# Antibody Fv replacements against a transposase InsH N-terminal domain-containing protein

Target, from Eubacteriales (possibly one domain of the protein): MYSIDNQLKIEDFIFPYGELNQNNRWVKLTKIIPWNKFEARYAQKFINNGRPLKPFRIVLGSLIIKQKLNYSDRDTVEAIAENPYLQYFIGLKEFQH

Starting Fv: VH: EVQLVESGPSLVKPSQTLSLTCSVTGDSRLTIGSNWIRKFPGNKLEFMGYIEVEGYTGYKPSLKSRISITRDTSKNQYFLQLNSVTAEDTATYYCARSLLSLIVFEIFIAYWGQGTSVTVSS VL: DIQMTQTTSSLSASLGDGITISCRASQDIKNDLNWYQQKPDGTVKLLIYYASNLASGVPSRFSGSGSGTDYSLTISNLEQEDIATYFCQQDYKQPFTFGGGTKLEIK

Backbone model:
């Protein structure tokens, strides 16, 4: 049984440098996107019975960030590295340096 | 805007390998996969296979033993190789890109190249 | 493989008319049905995705409907630029498959 409805709440995201705002646009967007549905639909269409080598959430989240910010791949990676809200959005559980 | 252009030989001899390149210009930020599709004489379309955003490939079973799809992400290019071709492989070949819709959260083939005609003949 | 059937291979209609093109799948495809337009010059354009969603830049005179195994593309107020062949395509299950196409001519 595979349950992936357990979206981490922003207050449980580990960030050592201050408080994070629950009203941040990426926190709100995280709640709207049906991540589990997307993973299932992607697997149905592209990876029959296969398992992704890494969480599809990171791939999908990064693509959405790139589109919304109108960034290059390089700028997208850099933005995620600098921004705890983007790290939370792509499914990380704690801020990575 | 996103544009896809197929390139390669228009004539290939039987038993040889057909090699095609798809060059993509314009950035498609929600691309989930790249596909190869061919149209036979008589206007029948056949989905051949894909390479998806993580680099995994999937092929139509009838082609699996002789098809290979690869990419060079630094050049934004995708490649089709079809080995041991016969006259039945004569077709117009298209590359096409699968996108993710954020409106309905669905994945579908959205952009097609203009197609390249390939004849397999002695 | 899921077979997609477009029983009408050719249609002729007048400017300003409406037409409906049918597509049937050999099994329930859960609305995973797309419609494509191929112009005489060979260019292909997405019209409708997920049975009924209009693709970006496509005129609202195009619409899609249906569910289960039976799907339709409707074109209202036909224009000269609508001369094309129309294909349905399922993306429910690999390998993806296409209908045989319906060629539209304007008389």
């Amino acid at each position: 049984m595979y349950s992936i409805d357990n979206q981490l709440k922003i207050e449980d995201f580990i960030f050592p440098y201050g408080e994070l705002n629950q009203n941040n646009r990426w926190v709100k967007l995280t709640k709207i996107i049906p991540w589990n549905k997307f993973e299932a639909r992607y697997a149905q269409k592209f990876i029959n019975n296969g398992r992704p080598l890494k969480p599809f959430r990171i791939v999908l989240g990064s693509l959405i960030i790139k589109q919304k910010l109108n960034y290059s791949d390089r700028d997208t990676v850099e933005a995620i590295a600098e921004n705890p809200y983007l790290q939370y959005f792509i499914g990380l559980k704690e801020f990575q340096h | 805007e996103v544009q896809l252009v197929e390139s390669g030989p228009s004539l290939v001899k039987p038993s040889q390998t057909l090699s095609l390149t798809c060059s993509v210009t314009g950035d498609s930020r929600l691309t989930i996969g790249s596909n190869w599709i061919r149209k036979f004489p008589g206007n029948k379309l056949e989905f051949m296979g894909y390479i998806e955003v993580e680099g995994y490939t999937g092929y139509k079973p009838s082609l699996k033993s002789r098809i290979s799809i690869t990419r060079d992400t630094s050049k934004n290019q995708y490649f089709l190789q079809l080995n041991s071709v016969t006259a039945e492989d004569t077709a117009t070949y298209y590359c096409a890109r699968s996108l993710l819709s954020l409106i309905v959260f669905e994945i579908f083939i959205a952009y097609w190249g203009q197609g390249t005609s390939v004849t397999v003949s002695s | 493989d899921i077979q997609m059937t477009q029983t009408t291979s050719s249609l002729s209609a007048s400017l300003g008319d409406g037409i409906t093109i049918s597509c049937r799948a050999s099994q329930d495809i859960k609305n995973d049905l797309n419609w494509y337009q191929q112009k005489p010059d060979g260019t292909v354009k997405l019209l409708i995705y997920y049975a009924s969603n209009l693709a970006s830049g496509v005129p609202s005179r195009f619409s899609g409907s249906g569910s289960g195994t039976d799907y339709s593309l409707t074109i209202s107020n036909l224009e000269q630029e609508d001369i094309a062949t129309y294909f349905c395509q399922q993306d429910y299950k690999q390998p993806f498959t296409f209908g045989g196409g319906t060629k539209l001519e304007i008389k």

The target site combined a largely helical hydrophobic surface (Phe38, Tyr42, Phe46, Phe56, Val59, Leu60, Leu63, Ile64) with a polar, basic stretch (Lys37, Arg41, Gln44, Lys45). Antibody residues are labelled heavy or light and numbered sequentially along each chain; unlabelled residues are the target's. All structures and outcomes were computed, and none was measured experimentally.

## Heavy L30T and Y50E

Heavy Leu30 in CDR-H1 lay against Leu63, Ile64 and Gln67. Heavy Tyr50 in CDR-H2 contacted Phe46 and hydrogen-bonded to its backbone. The variant was a large predicted loss, with no reliable pose. Either replacement could have stripped needed hydrophobic contact.

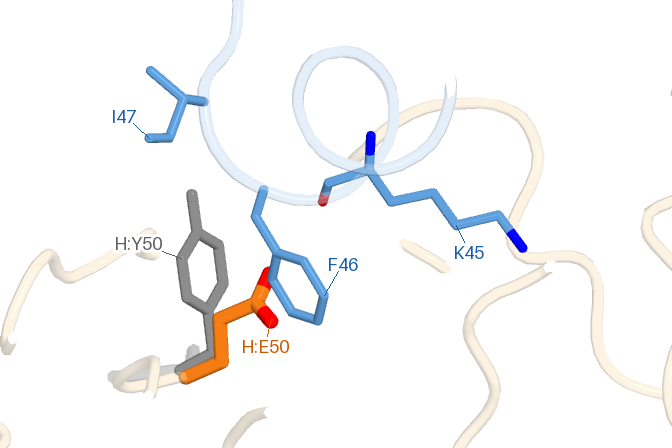
Heavy Y50E overlaid on the earlier pose near Lys45, Phe46 and Ile47, with the old side chain gray, the new orange and target residues blue. In every panel, a dashed line is a polar contact in that particular model; a bond that most other predictions lack is treated as absent in the text.

## Heavy L100I and F105I

In CDR-H3, heavy Leu100 touched Phe38 and Leu60, while heavy Phe105 touched Ile33, Pro34 and Phe38. A predicted gain made this variant the running best. Both isoleucines met Phe38, heavy Ile105 also reached Lys37, and heavy Leu102 joined them on Phe38. Compact branched side chains may fit better around that ring, though neither replacement was tested alone.

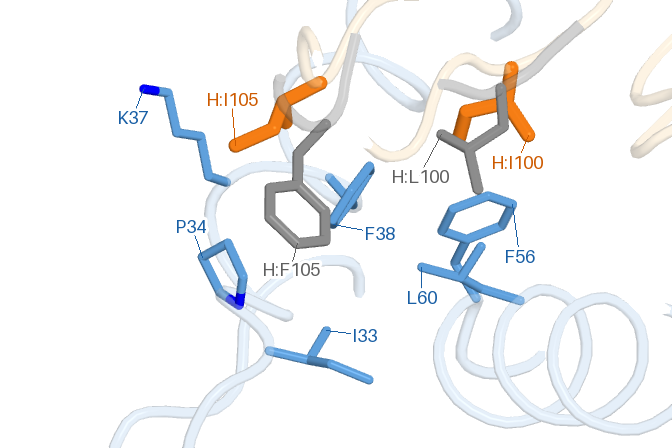
Heavy L100I and F105I near Pro34, Lys37, Phe38 and Leu60.

## Light D32R

Light Asp32 in CDR-L1 formed a salt bridge with Arg41 and a hydrogen bond with Gln44. Arginine brought a large predicted loss, and the model could not place the Fv confidently. The basic stretch probably repelled the added positive charge.

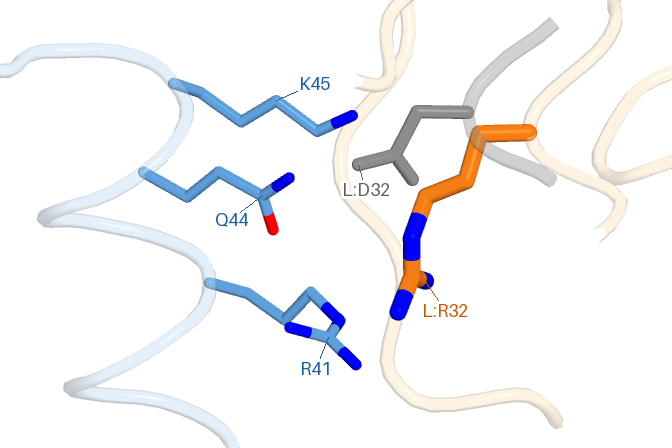
Light D32R near Arg41, Gln44 and Lys45.

## Heavy I105Q and light D32G

Heavy Ile105 rested on Lys37 and Phe38, and light Asp32 engaged Arg41 and Gln44. The result was a predicted loss. Heavy Gln105 kept its neighbours and added a hydrogen bond to Lys37, but light Gly32 made no lasting contact. The missing carboxylate may have outweighed the new bond, or glutamine may have suited Phe38 poorly.

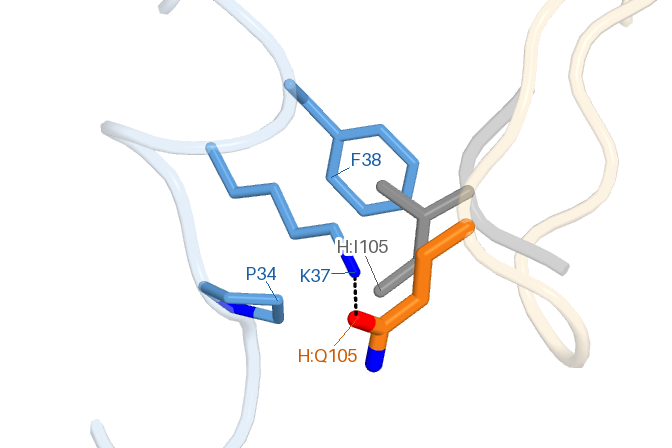
Heavy I105Q near Pro34, Lys37 and Phe38.

## Heavy I100K

Heavy Ile100 sat against Phe38. With lysine there, the predicted loss was large and no dependable pose emerged. Burying a charge among hydrophobic side chains was the likely cost.

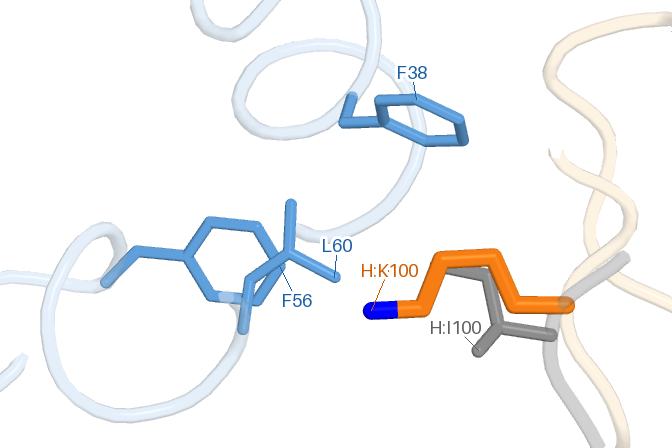
Heavy I100K near Phe38, Phe56 and Leu60.

## Light Y92N

Light Tyr92 in CDR-L3 leaned on Gln44 and hydrogen-bonded to it through its own backbone. The prediction was essentially unchanged, so the running best stayed. Asparagine retained the backbone bond without the packing, suggesting that the ring contributed little.

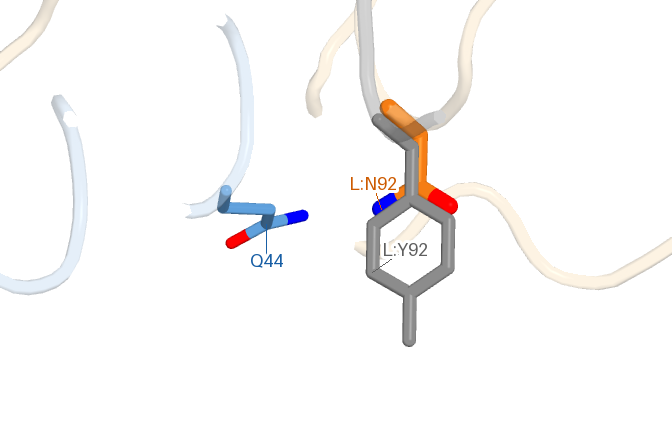
Light Y92N beside Gln44.

## Heavy E106K

Heavy Glu106 in CDR-H3 formed salt bridges with Arg41 and Lys45. Reversing its charge caused a large predicted loss and left the pose unresolved. Lysine presumably turned attraction into repulsion.

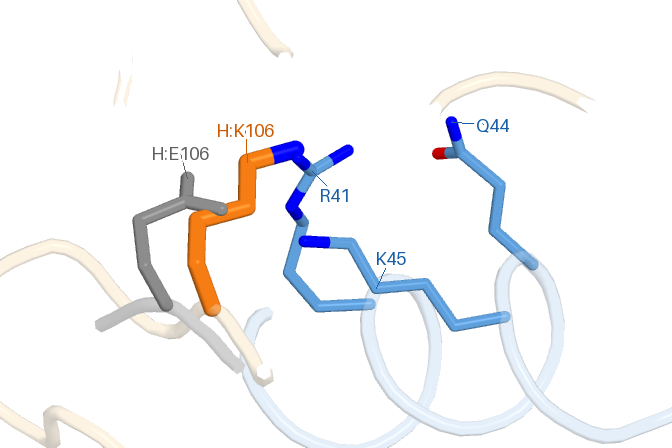
Heavy E106K overlaid on the earlier pose near Arg41, Gln44 and Lys45.

## Heavy G58S and Y59F

Neither heavy Gly58 nor heavy Tyr59, in CDR-H2, touched the target consistently. Replacing them gave a predicted loss. Heavy Ser58 hydrogen-bonded to Asn48, heavy Phe59 stayed clear, and light Asp32 lost its bond to Gln44. These contacts offered no clear explanation.

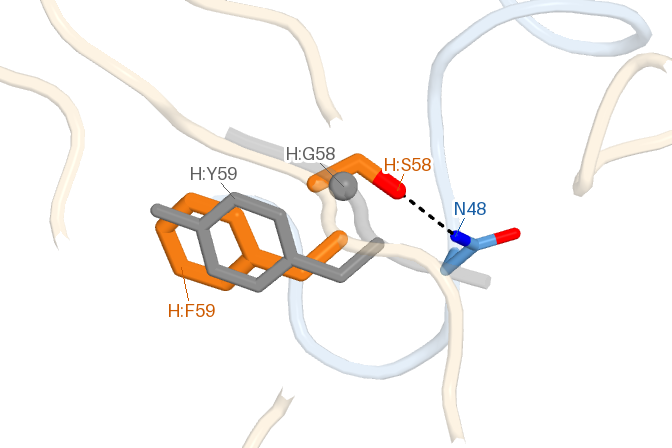
Heavy G58S and Y59F, shown with Asn48.

## Heavy T57H and light F96D

Heavy Thr57 in CDR-H2 had no regular target partner, whereas light Phe96 in CDR-L3 lay against Lys45. This variant showed a predicted loss. Neither new residue engaged the target, heavy Glu106 lost its salt bridge to Lys45, and heavy Ile32 left Tyr42 and Phe56. The ring may have helped hold the lysine's aliphatic stem, a role aspartate could not fill.

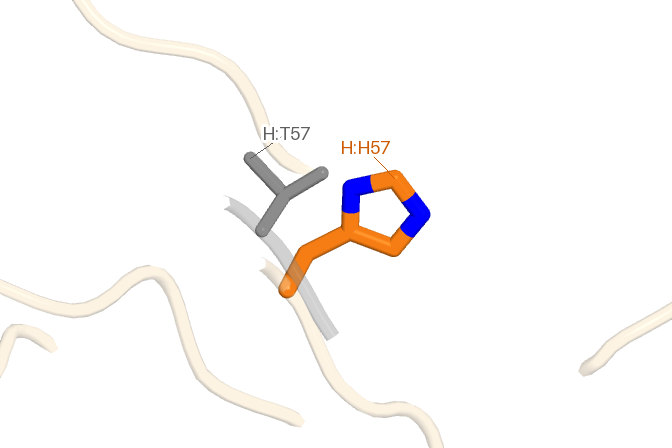
Heavy T57H, with no target residue near enough to draw.

## Heavy I107E

Heavy Ile107 in CDR-H3 nestled against Tyr42, Lys45 and Phe46, with a backbone hydrogen bond to Lys45. Glutamate produced a large predicted loss, without a credible pose. Despite the positive charges nearby, this position seemed to need a nonpolar partner for the aromatic rings.

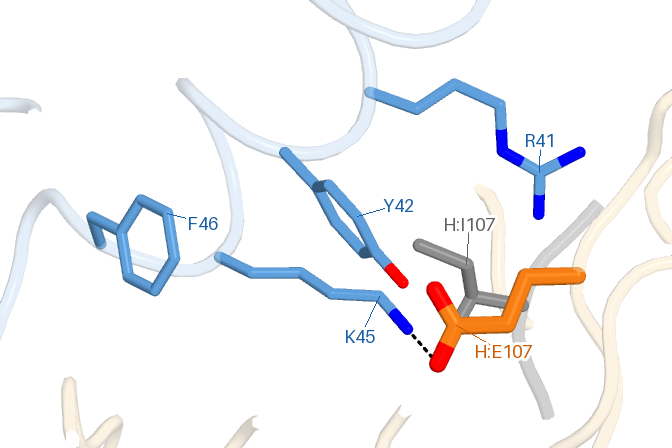
Heavy I107E near Arg41, Tyr42, Lys45 and Phe46.

## Light D91E and Y92H

In CDR-L3, light Asp91 formed a salt bridge with Lys45, and light Tyr92 contacted Gln44. The predicted outcome was about level, and the running best was kept. Light Glu91 only grazed Lys45, while light His92 kept the backbone bond to Gln44 and added a side-chain bond. Heavy Tyr56 gained contacts from Arg51 to Leu53. These additions may have offset the lost salt bridge.

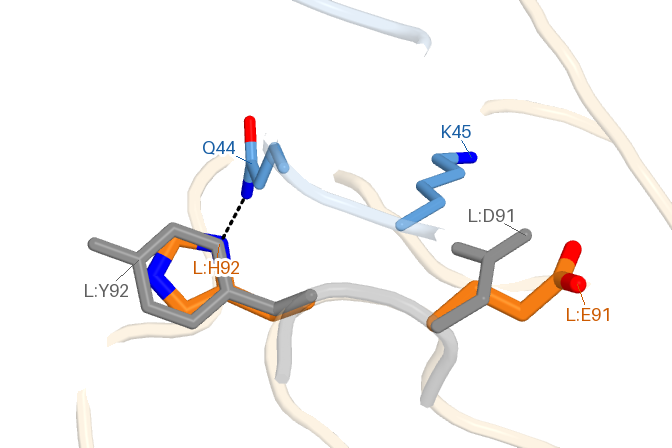
Light D91E and Y92H near Gln44 and Lys45.

## Heavy I105M

Heavy Ile105 contacted Lys37 and Phe38. Methionine led to a predicted loss. It touched Pro34 and Phe38 but left Lys37, and the light Asp32 bond to Gln44 disappeared. Hydrophobicity alone seemed insufficient, with isoleucine's shorter, stiffer shape perhaps fitting better.

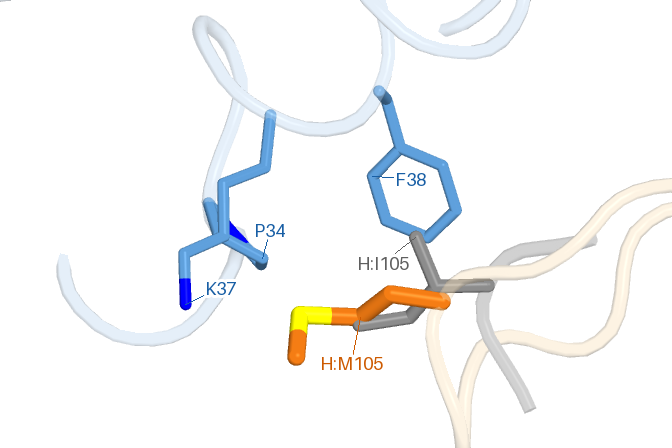
Heavy I105M near Pro34, Lys37 and Phe38.

## Heavy I100F and light D91T

Heavy Ile100 touched Phe38, and light Asp91 paired with Lys45. Together the replacements gave a predicted loss. Heavy Phe100 reached Phe56 as well as Phe38, and light Thr91 hydrogen-bonded to Lys45 in place of the salt bridge. Heavy Ile107 lost its backbone bond to Lys45. The bulkier ring may have shifted the fit, or the missing charge may have mattered.

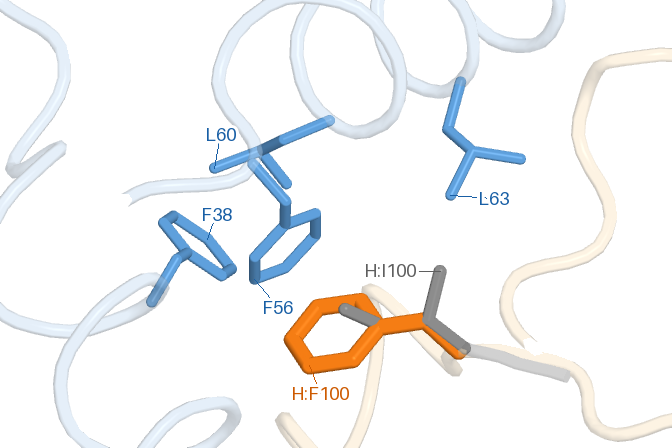
Heavy I100F near Phe38, Phe56, Leu60 and Leu63, with the old binder overlaid on the new pose.

## Heavy E106D

Heavy Glu106 bridged Arg41 and Lys45. Shortening it yielded a predicted gain and a new running best. Aspartate preserved those salt bridges, and the heavy Ile105 backbone gained a hydrogen bond to Arg41, although heavy Ile32 and Ile107 lost some packing. The shorter acid may have drawn the loop closer to Arg41.

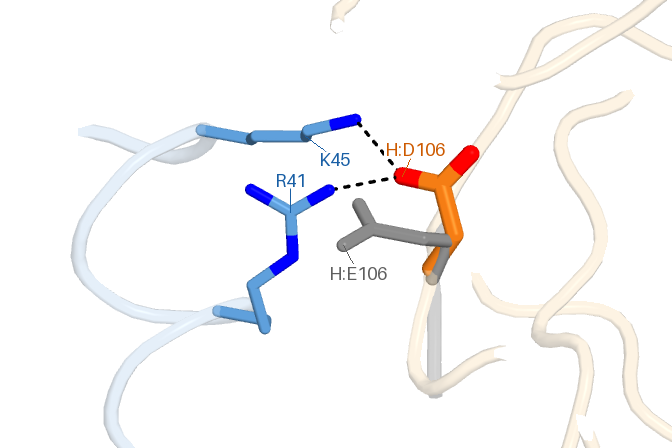
Heavy E106D near Arg41 and Lys45.

## Heavy V53G and light D32V

Heavy Val53 in CDR-H2 touched Val59, while light Asp32 engaged Arg41, Gln44 and Lys45. A large predicted loss followed, with the Fv's placement uncertain. Removing either the hydrophobic contact or the charge pairing could have been responsible.

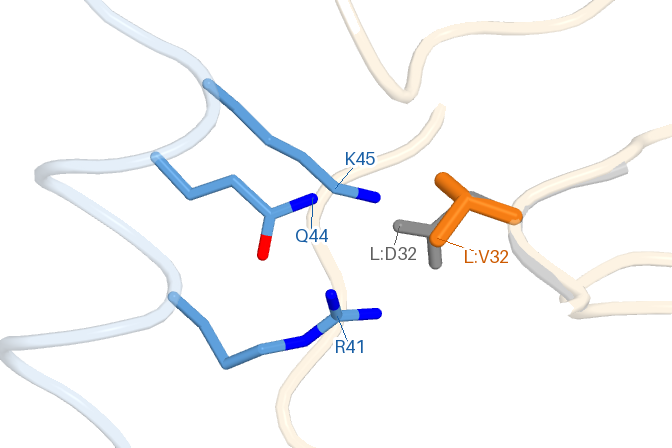
Light D32V overlaid on the earlier pose near Arg41, Gln44 and Lys45.

## Heavy E54M and F108Y

Heavy Glu54 in CDR-H2 lay against Val59, and heavy Phe108 in CDR-H3 had no persistent target contact. The pair delivered a predicted gain and became the running best. Heavy Met54 spread across Tyr42, Pro55, Phe56 and Val59, and light Asp91, Gln94 and Phe96 added contacts at Lys45 or Ile47. Methionine plausibly suited its nonpolar surroundings better than an acid, though heavy Tyr108, still away from the target, could have helped indirectly.

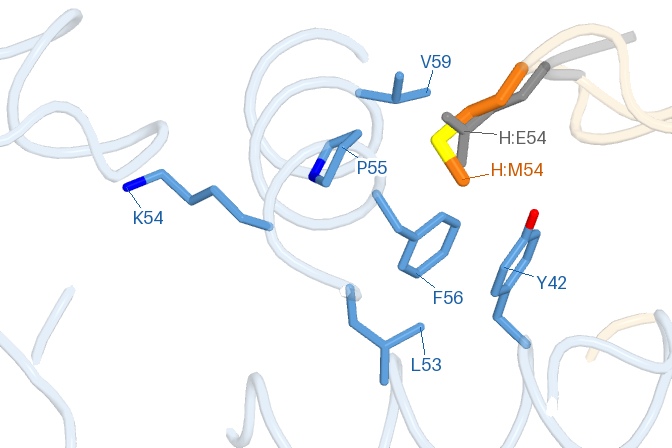
Heavy E54M near Tyr42, Pro55, Phe56 and Val59.

## What the predictions favored

The best design carried heavy E54M, L100I, F105I, E106D and F108Y, with the light chain unchanged. It showed a large predicted gain over the start and a confidently modelled interface.

Final Fv: VH: EVQLVESGPSLVKPSQTLSLTCSVTGDSRLTIGSNWIRKFPGNKLEFMGYIEVMGYTGYKPSLKSRISITRDTSKNQYFLQLNSVTAEDTATYYCARSLISLIVIDIYIAYWGQGTSVTVSS VL: DIQMTQTTSSLSASLGDGITISCRASQDIKNDLNWYQQKPDGTVKLLIYYASNLASGVPSRFSGSGSGTDYSLTISNLEQEDIATYFCQQDYKQPFTFGGGTKLEIK

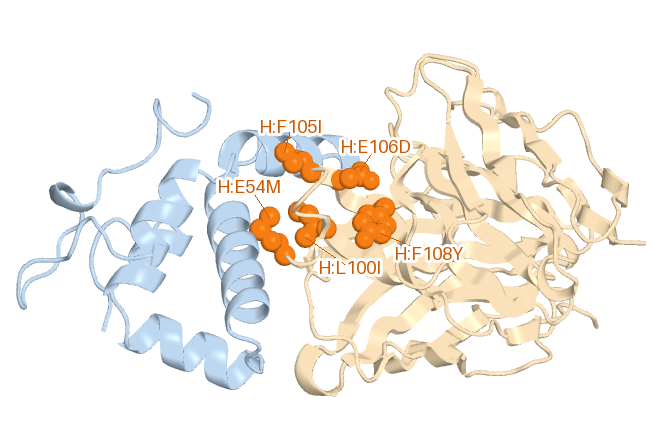
The final complex, with the target pale blue, the binder pale orange and side chains differing from the start as orange spheres.

The predictions favored nonpolar side chains over the hydrophobic surface: isoleucines at heavy 100 and 105 around Phe38, isoleucine at heavy 107 against Tyr42 and Phe46, and methionine at heavy 54 near Phe56 and Val59. Arg41 and Lys45 were best met by aspartates at heavy 106 and light 32. Light 92, which bonded through its backbone, tolerated change. Heavy Leu30, Tyr50 and Val53 and light Phe96 seemed worth keeping, although each was replaced only alongside another residue.

The clearest things to avoid were positive charges facing Arg41 and Lys45, and charged side chains at heavy 100 or 107. Extra hydrogen bonds or bulk did not by themselves ensure a predicted gain.